# Substitutions in a minibinder against a YbjQ family protein

Target, a YbjQ family protein from Ferrimicrobium sp.: MIVSTTCELPGYRIDRVVGPVFGLTVRSRNAFSQAGAGLKAMFGGELKGMTKNLEDSRAQVIERMQERATELGANAVVAFRFDTSEMGGDWTEICAYGTAVVATPVG

Starting binder: DRRAERLLRIYEREMEKARRAGDEELYEELRRFYESFKREFSGTSDVVLRMRLILRYGAILYAAVNGGDDDAAVSFAFSILDNN

Computed backbone of the complex, before any changes:
Amino acid sequence: MIVSTTCELPGYRIDRVVGPVFGLTVRSRNAFSQAGAGLKAMFGGELKGMTKNLEDSRAQVIERMQERATELGANAVVAFRFDTSEMGGDWTEICAYGTAVVATPVG
Amino acid sequence: DRRAERLLRIYEREMEKARRAGDEELYEELRRFYESFKREFSGTSDVVLRMRLILRYGAILYAAVNGGDDDAAVSFAFSILDNN
């Protein structure tokens, strides 16, 4: 699947706009202080991957966005954007979004 | 927006449950998100931003209430957005 920050795809014709697509994740910033006891109980102690780097979360939300675009019948996402929002000091929301389209090569 | 109104009603329900259970920390956390969602949603007419707000505040509601199962929180958010 083609993913581009531009609204156009050089070498392609956009035949149909499917609509906006999103991939997101929500992470606790302080899993051990407030909700950490609950999270710890759910995952059997160690909070796997939550202290992992931001790269894994970025890849995950992009993949989720692409999966949704594919489910809707798109083969490309244009006007791709990536955003992070901190919520109440305890939560981080990470979102990938763009416009899912059906595009064909020009020629 | 019916989706935003539905999400607001779910927030109100969960806030009431937290209050009755004596969970003041959860109640206050939900109240802050509820007020922020109302403010941000009414502060824009951008369709895409409105959809992002529904997803954001829907996912965070679920995570705060149910302990942060990310896949479940995301699924819940989309159930609101997709008018499930």

None of these binders has been made or assayed; all structures and binding effects are predictions.

## 1. I60Y/D69S

I60Y/D69S yields a binder predicted to grip the target less firmly than the starting design. In binder helix 3, I60 rests against target V26. Tyrosine also reaches target M87, W91 and E93 and hydrogen-bonds to S85, but the binder shifts and its R56 loses contact with target M87. The ring may be too bulky here, although a contribution from D69S, in a loop with no lasting target contact, cannot be excluded.

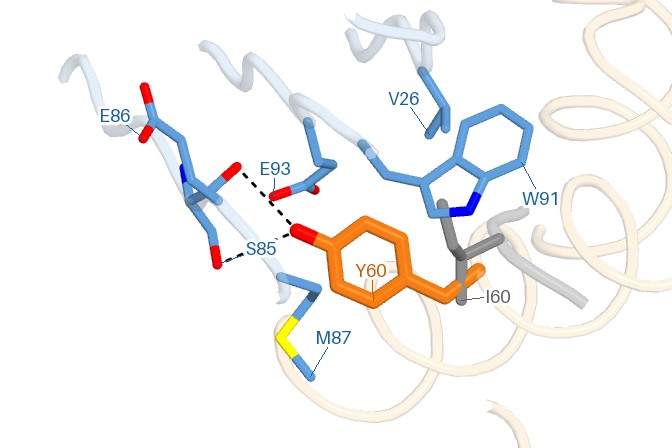
I60Y beside target V26, S85, M87, W91 and E93, with the old side chain gray, the new one orange and target residues blue. These views use one predicted model apiece and draw its polar contacts as dashes; the description keeps to bonds found in a majority of the models.

## 2. M51W/R56K

On this prediction, M51W/R56K would make binding weaker. Both positions lie in helix 3, where tryptophan retains methionine's contacts with target P20 and F22. Lysine gives up arginine's salt bridges to target D83 and E93 for a hydrogen bond to S85, and the binder moves. The lost charge pairing is a plausible cause, but the substitutions are not separated.

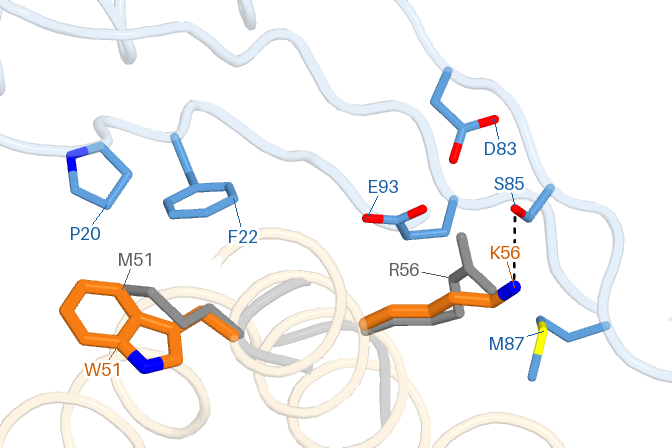
M51W and R56K with target P20, F22, D83, S85, M87 and E93.

## 3. M51I

The M51I variant is expected to bind the target worse. Binder M51 spans target P20 and F22, whereas isoleucine touches only F22. The shorter, branched side chain apparently lacks the reach to cover both.

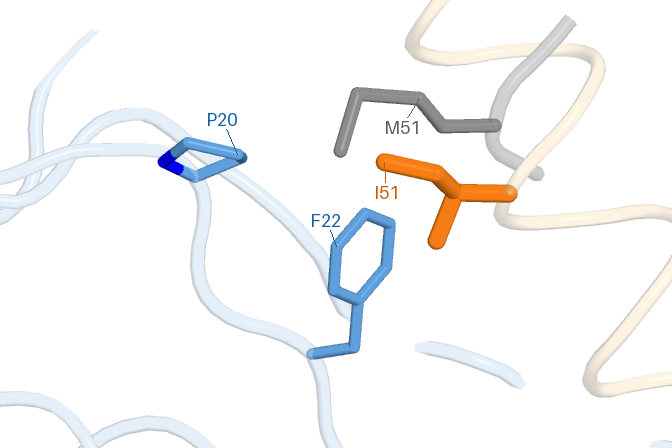
M51I next to target P20 and F22.

## 4. F78Q

When F78Q is introduced, the modelled complex is tighter, and this variant becomes the running best. In binder helix 4, F78 lies against target F22 and L24; glutamine instead meets R68 on a target helix. The binder resettles, losing its R52 contact with target Y97 and its D70 hydrogen bond to the target V26 backbone. A flexible polar side chain may suit the surroundings of R68, though the contacts alone do not explain the gain.

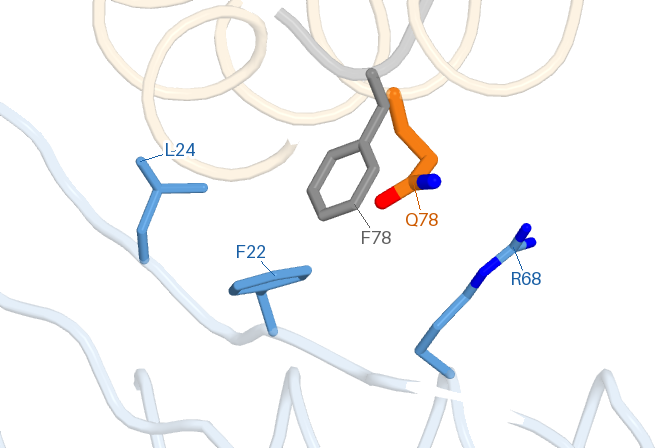
F78Q among target F22, L24 and R68.

## 5. R52K/A63V

For the R52K/A63V variant, predicted affinity declines sharply. In helix 3, binder R52 forms salt bridges with target D83 and E93, while lysine keeps only the one to D83. Valine touches target W91 as alanine does, and binder D70 switches its hydrogen bond from target T25 to the V26 backbone. Arginine's broad charged group probably serves both acids better, but A63V may share the blame.

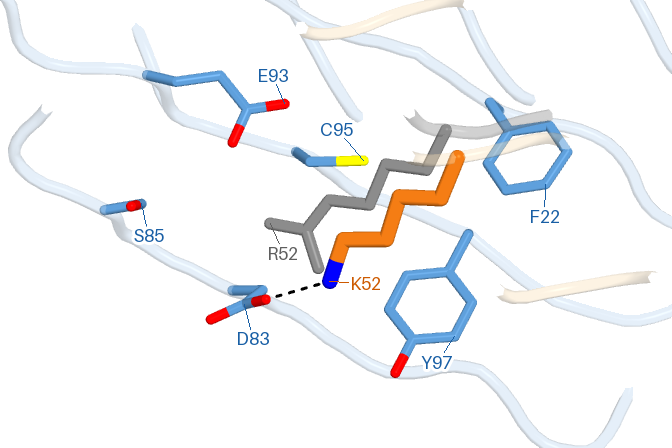
R52K with target F22, D83, E93 and C95.

## 6. A63M

A63M yields a binder computed to hold the target about as firmly as the running best, and it is not carried forward. Both alanine and methionine contact target W91 from helix 3. The longer side chain finds no new partner, suggesting room at this position but little to gain by filling it.

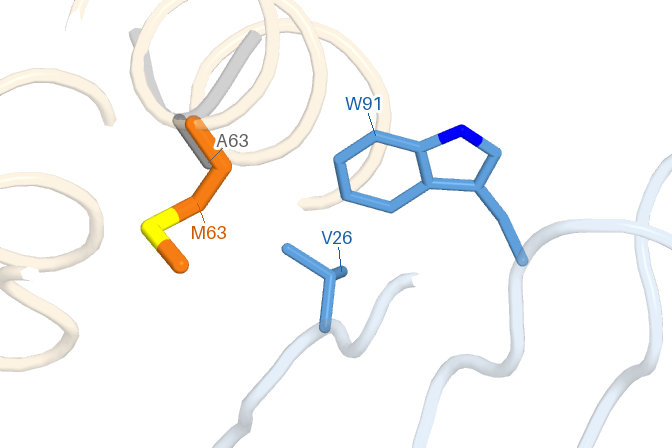
A63M near target V26 and W91.

## 7. F33W/V48L

By this prediction, F33W/V48L would weaken binding. In helix 2, tryptophan keeps phenylalanine's contacts with target M87 and W91 and adds G88. In helix 3, leucine retains valine's contact with target P20 but loses F22. Packing also lapses between binder E29 and target W91, and between binder L55 and target L24, so either enlarged side chain may disturb its neighbours.

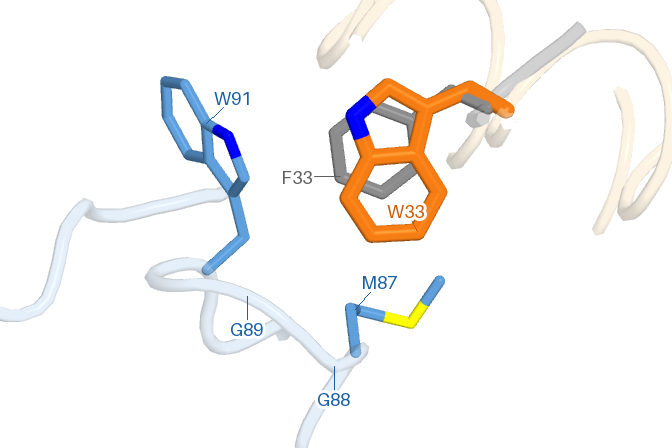
F33W beside target M87, G88 and W91.

## 8. R32K/D70R

The R32K/D70R variant is predicted to bind far worse. In helix 4, binder D70 hydrogen-bonds to target T25 and forms a salt bridge with R64. Arginine loses both and brings its positive charge close to target R27. Binder position 32, in helix 2, has no stable contact before or after, making the charge reversal the likelier cause.

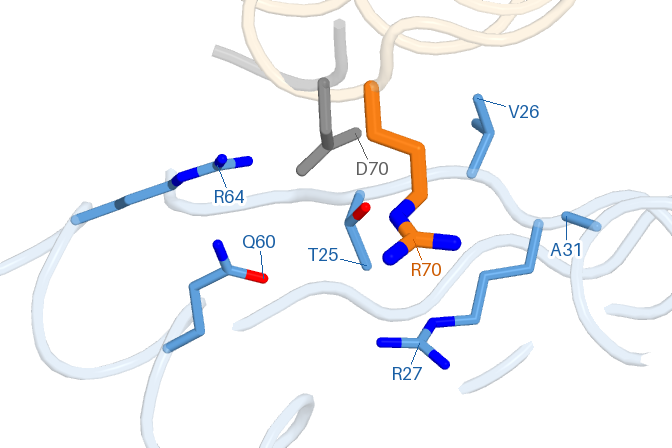
D70R with target T25, R27 and R64.

## 9. M51I

When M51I is introduced into the design carrying F78Q, the computed complex is weaker. Isoleucine again keeps target F22 and loses P20. The same result in both backgrounds supports the inference that this helix 3 position benefits from methionine's reach.

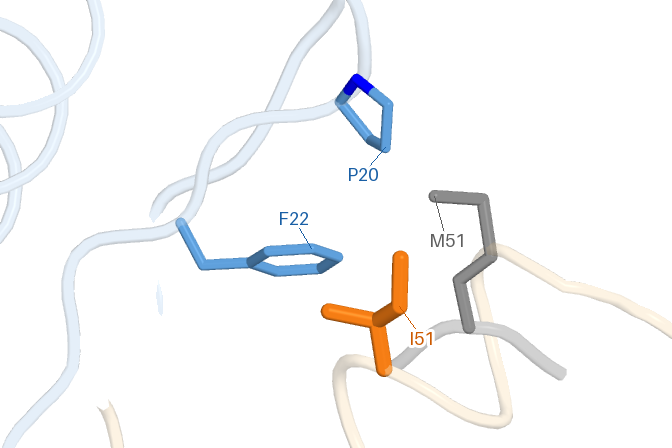
M51I alongside target P20 and F22.

## 10. E29G

For the E29G variant, expected affinity holds roughly steady, and the running best keeps E29. This helix 2 glutamate lies against target W91 and hydrogen-bonds to it, whereas glycine makes no persistent contact. The interaction seems to bring little net benefit, perhaps because water competes for the same polar groups.

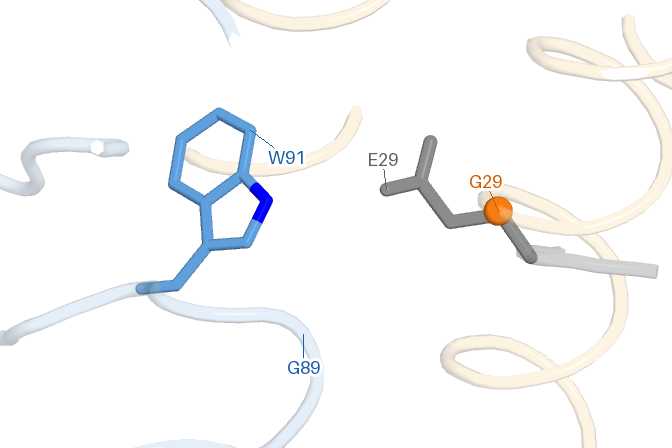
E29G near target G89 and W91.

## 11. R52V/I60T

R52V/I60T yields a binder predicted to grip the target far less firmly than the running best. Before the change, binder R52 pairs with target D83 and E93 and touches F22 and C95, while binder I60 covers target V26 and M87. The variant cannot be placed reliably, so its contacts are unknown. Valine cannot form salt bridges and threonine offers less nonpolar surface, so either could undermine helix 3's hold.

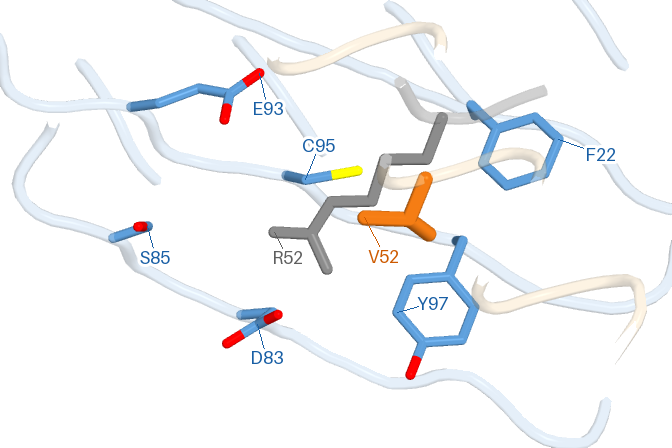
R52V with target F22, D83, E93 and C95.

## 12. F33D/Q78Y

On this prediction, F33D/Q78Y would make binding much weaker. Binder F33 sits against target M87 and W91, but aspartate only grazes M87. Tyrosine leaves target R68 for L24 and a hydrogen bond to the F22 backbone. The binder shifts, regaining its D70 bond to the target V26 backbone but losing packing from E29 to target W91 and from I60 to target V26. A charge beside nonpolar side chains is probably costly, though both substitutions may contribute.

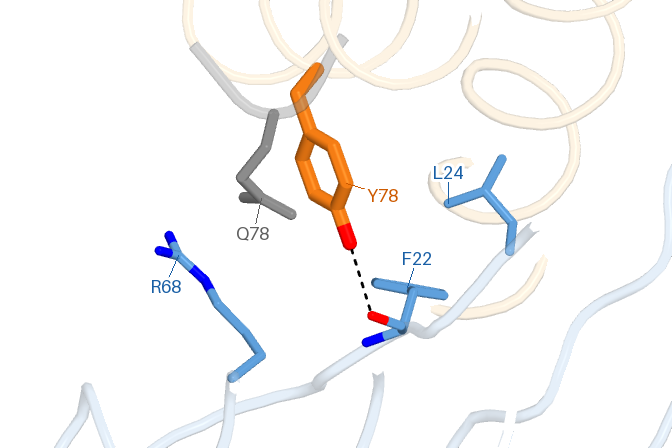
Q78Y among target F22, L24 and R68.

## 13. L55A/V74I

The L55A/V74I variant is expected to bind far worse. In the running best, L55 in helix 3 covers target F22 and L24, and binder V74 in helix 4 also meets L24. No dependable arrangement of the new complex emerges. Alanine could leave a gap over this hydrophobic patch, but this variant alone cannot assign the loss.

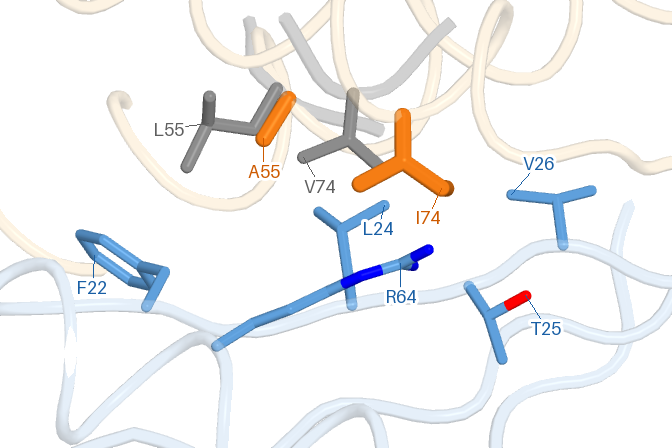
L55A and V74I with target F22, L24 and R64.

## 14. V74I

When V74I is introduced alone, the modelled complex is about as tight, and the running best is unchanged. Isoleucine keeps valine's contact with target L24 and adds R64 as the binder repositions. This tolerance points to L55A as the main liability in the previous variant, unless the substitutions are harmful only together.

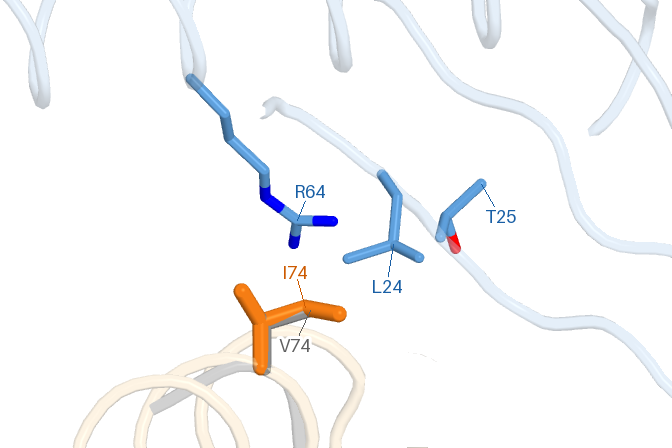
V74I near target L24, T25 and R64, with the old binder superposed on the new pose.

## 15. Q78Y

For the Q78Y variant, computed affinity declines. Tyrosine stays against target R68 and adds a hydrogen bond to the target F22 backbone, so the contacts do not account for the loss. Glutamine outperforms both phenylalanine and tyrosine here, suggesting that an aromatic ring fits this helix 4 position poorly.

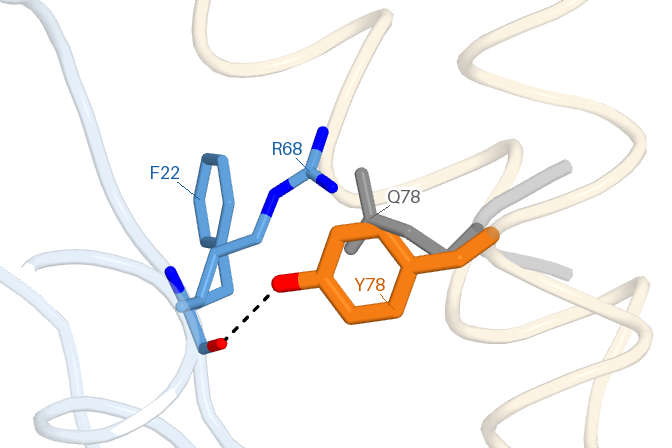
Q78Y beside target F22 and R68.

## 16. F33V/S36E

F33V/S36E yields a binder predicted to grip the target more firmly, and both substitutions join F78Q in the running best. In helix 2, valine keeps phenylalanine's contact with target M87 but releases W91. Binder S36 has no stable partner, whereas the longer glutamate reaches target M87 and hydrogen-bonds to the G88 backbone. Valine may preserve enough nonpolar contact while glutamate anchors the target loop, but neither can be credited alone.

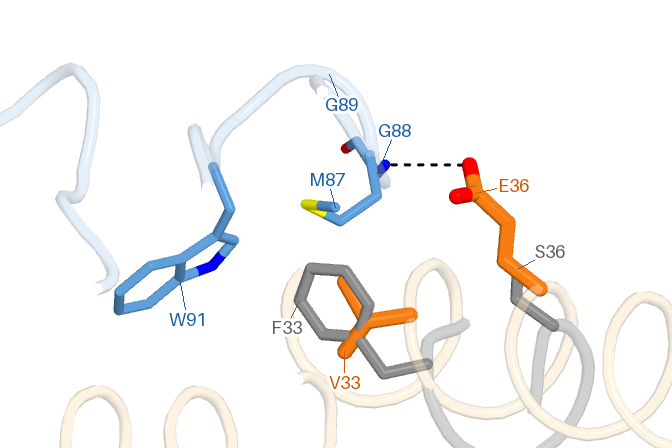
F33V and S36E with target M87, G88 and W91.

## 17. R52K

According to the prediction, R52K would make binding much weaker. Lysine preserves the contacts with target F22 and C95 and the salt bridge to D83, but loses the bridge to E93. Added packing between binder D70 and target T25 does not compensate. R52K could therefore suffice to explain variant 5, and positive charge alone appears inadequate here.

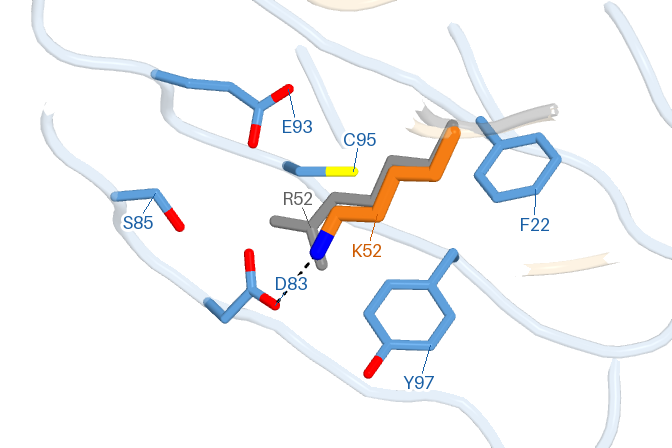
R52K among target F22, D83, E93 and C95.

## The best design and what the target favors

The best design carries F33V/S36E/F78Q and is predicted to bind far better than the starting binder, with a confidently modelled interface.

Final binder: DRRAERLLRIYEREMEKARRAGDEELYEELRRVYEEFKREFSGTSDVVLRMRLILRYGAILYAAVNGGDDDAAVSFAQSILDNN

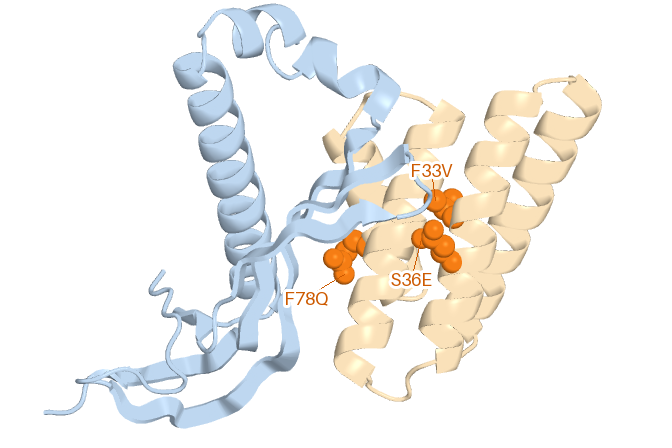
The whole final complex, with the target pale blue, the binder pale orange and side chains that differ from the start as orange spheres.

The predictions favor a helix 3 that combines arginine with well-fitted nonpolar side chains across the target's strands. The clearest preference is for binder R52, which bridges target D83 and E93. Methionine at binder position 51 covers target P20 and F22. Evidence from paired substitutions also supports keeping binder L55 over target F22 and L24, binder I60 over target V26 and M87, and binder R56 beside target E93.

On the flanks, the models favor an acid at binder position 70, facing target T25 and R64, and glutamine at 78, beside target R68. Binder D71 and D82 pair with the same arginines, although neither is varied. In helix 2, binder V33 and E36 together suit the region around target M87 and G88. Binder positions 29, 63 and 74 tolerate the single substitutions tried without benefiting.

The predictions argue against lysine at binder position 52, isoleucine at 51 and aromatic rings at 78. Less directly, they discourage positive charge at 70, aspartate at 33, a shortened side chain at 55, and tyrosine or threonine at 60. Extra contacts alone are a poor guide, since several larger side chains reach more of the target without improving predicted binding.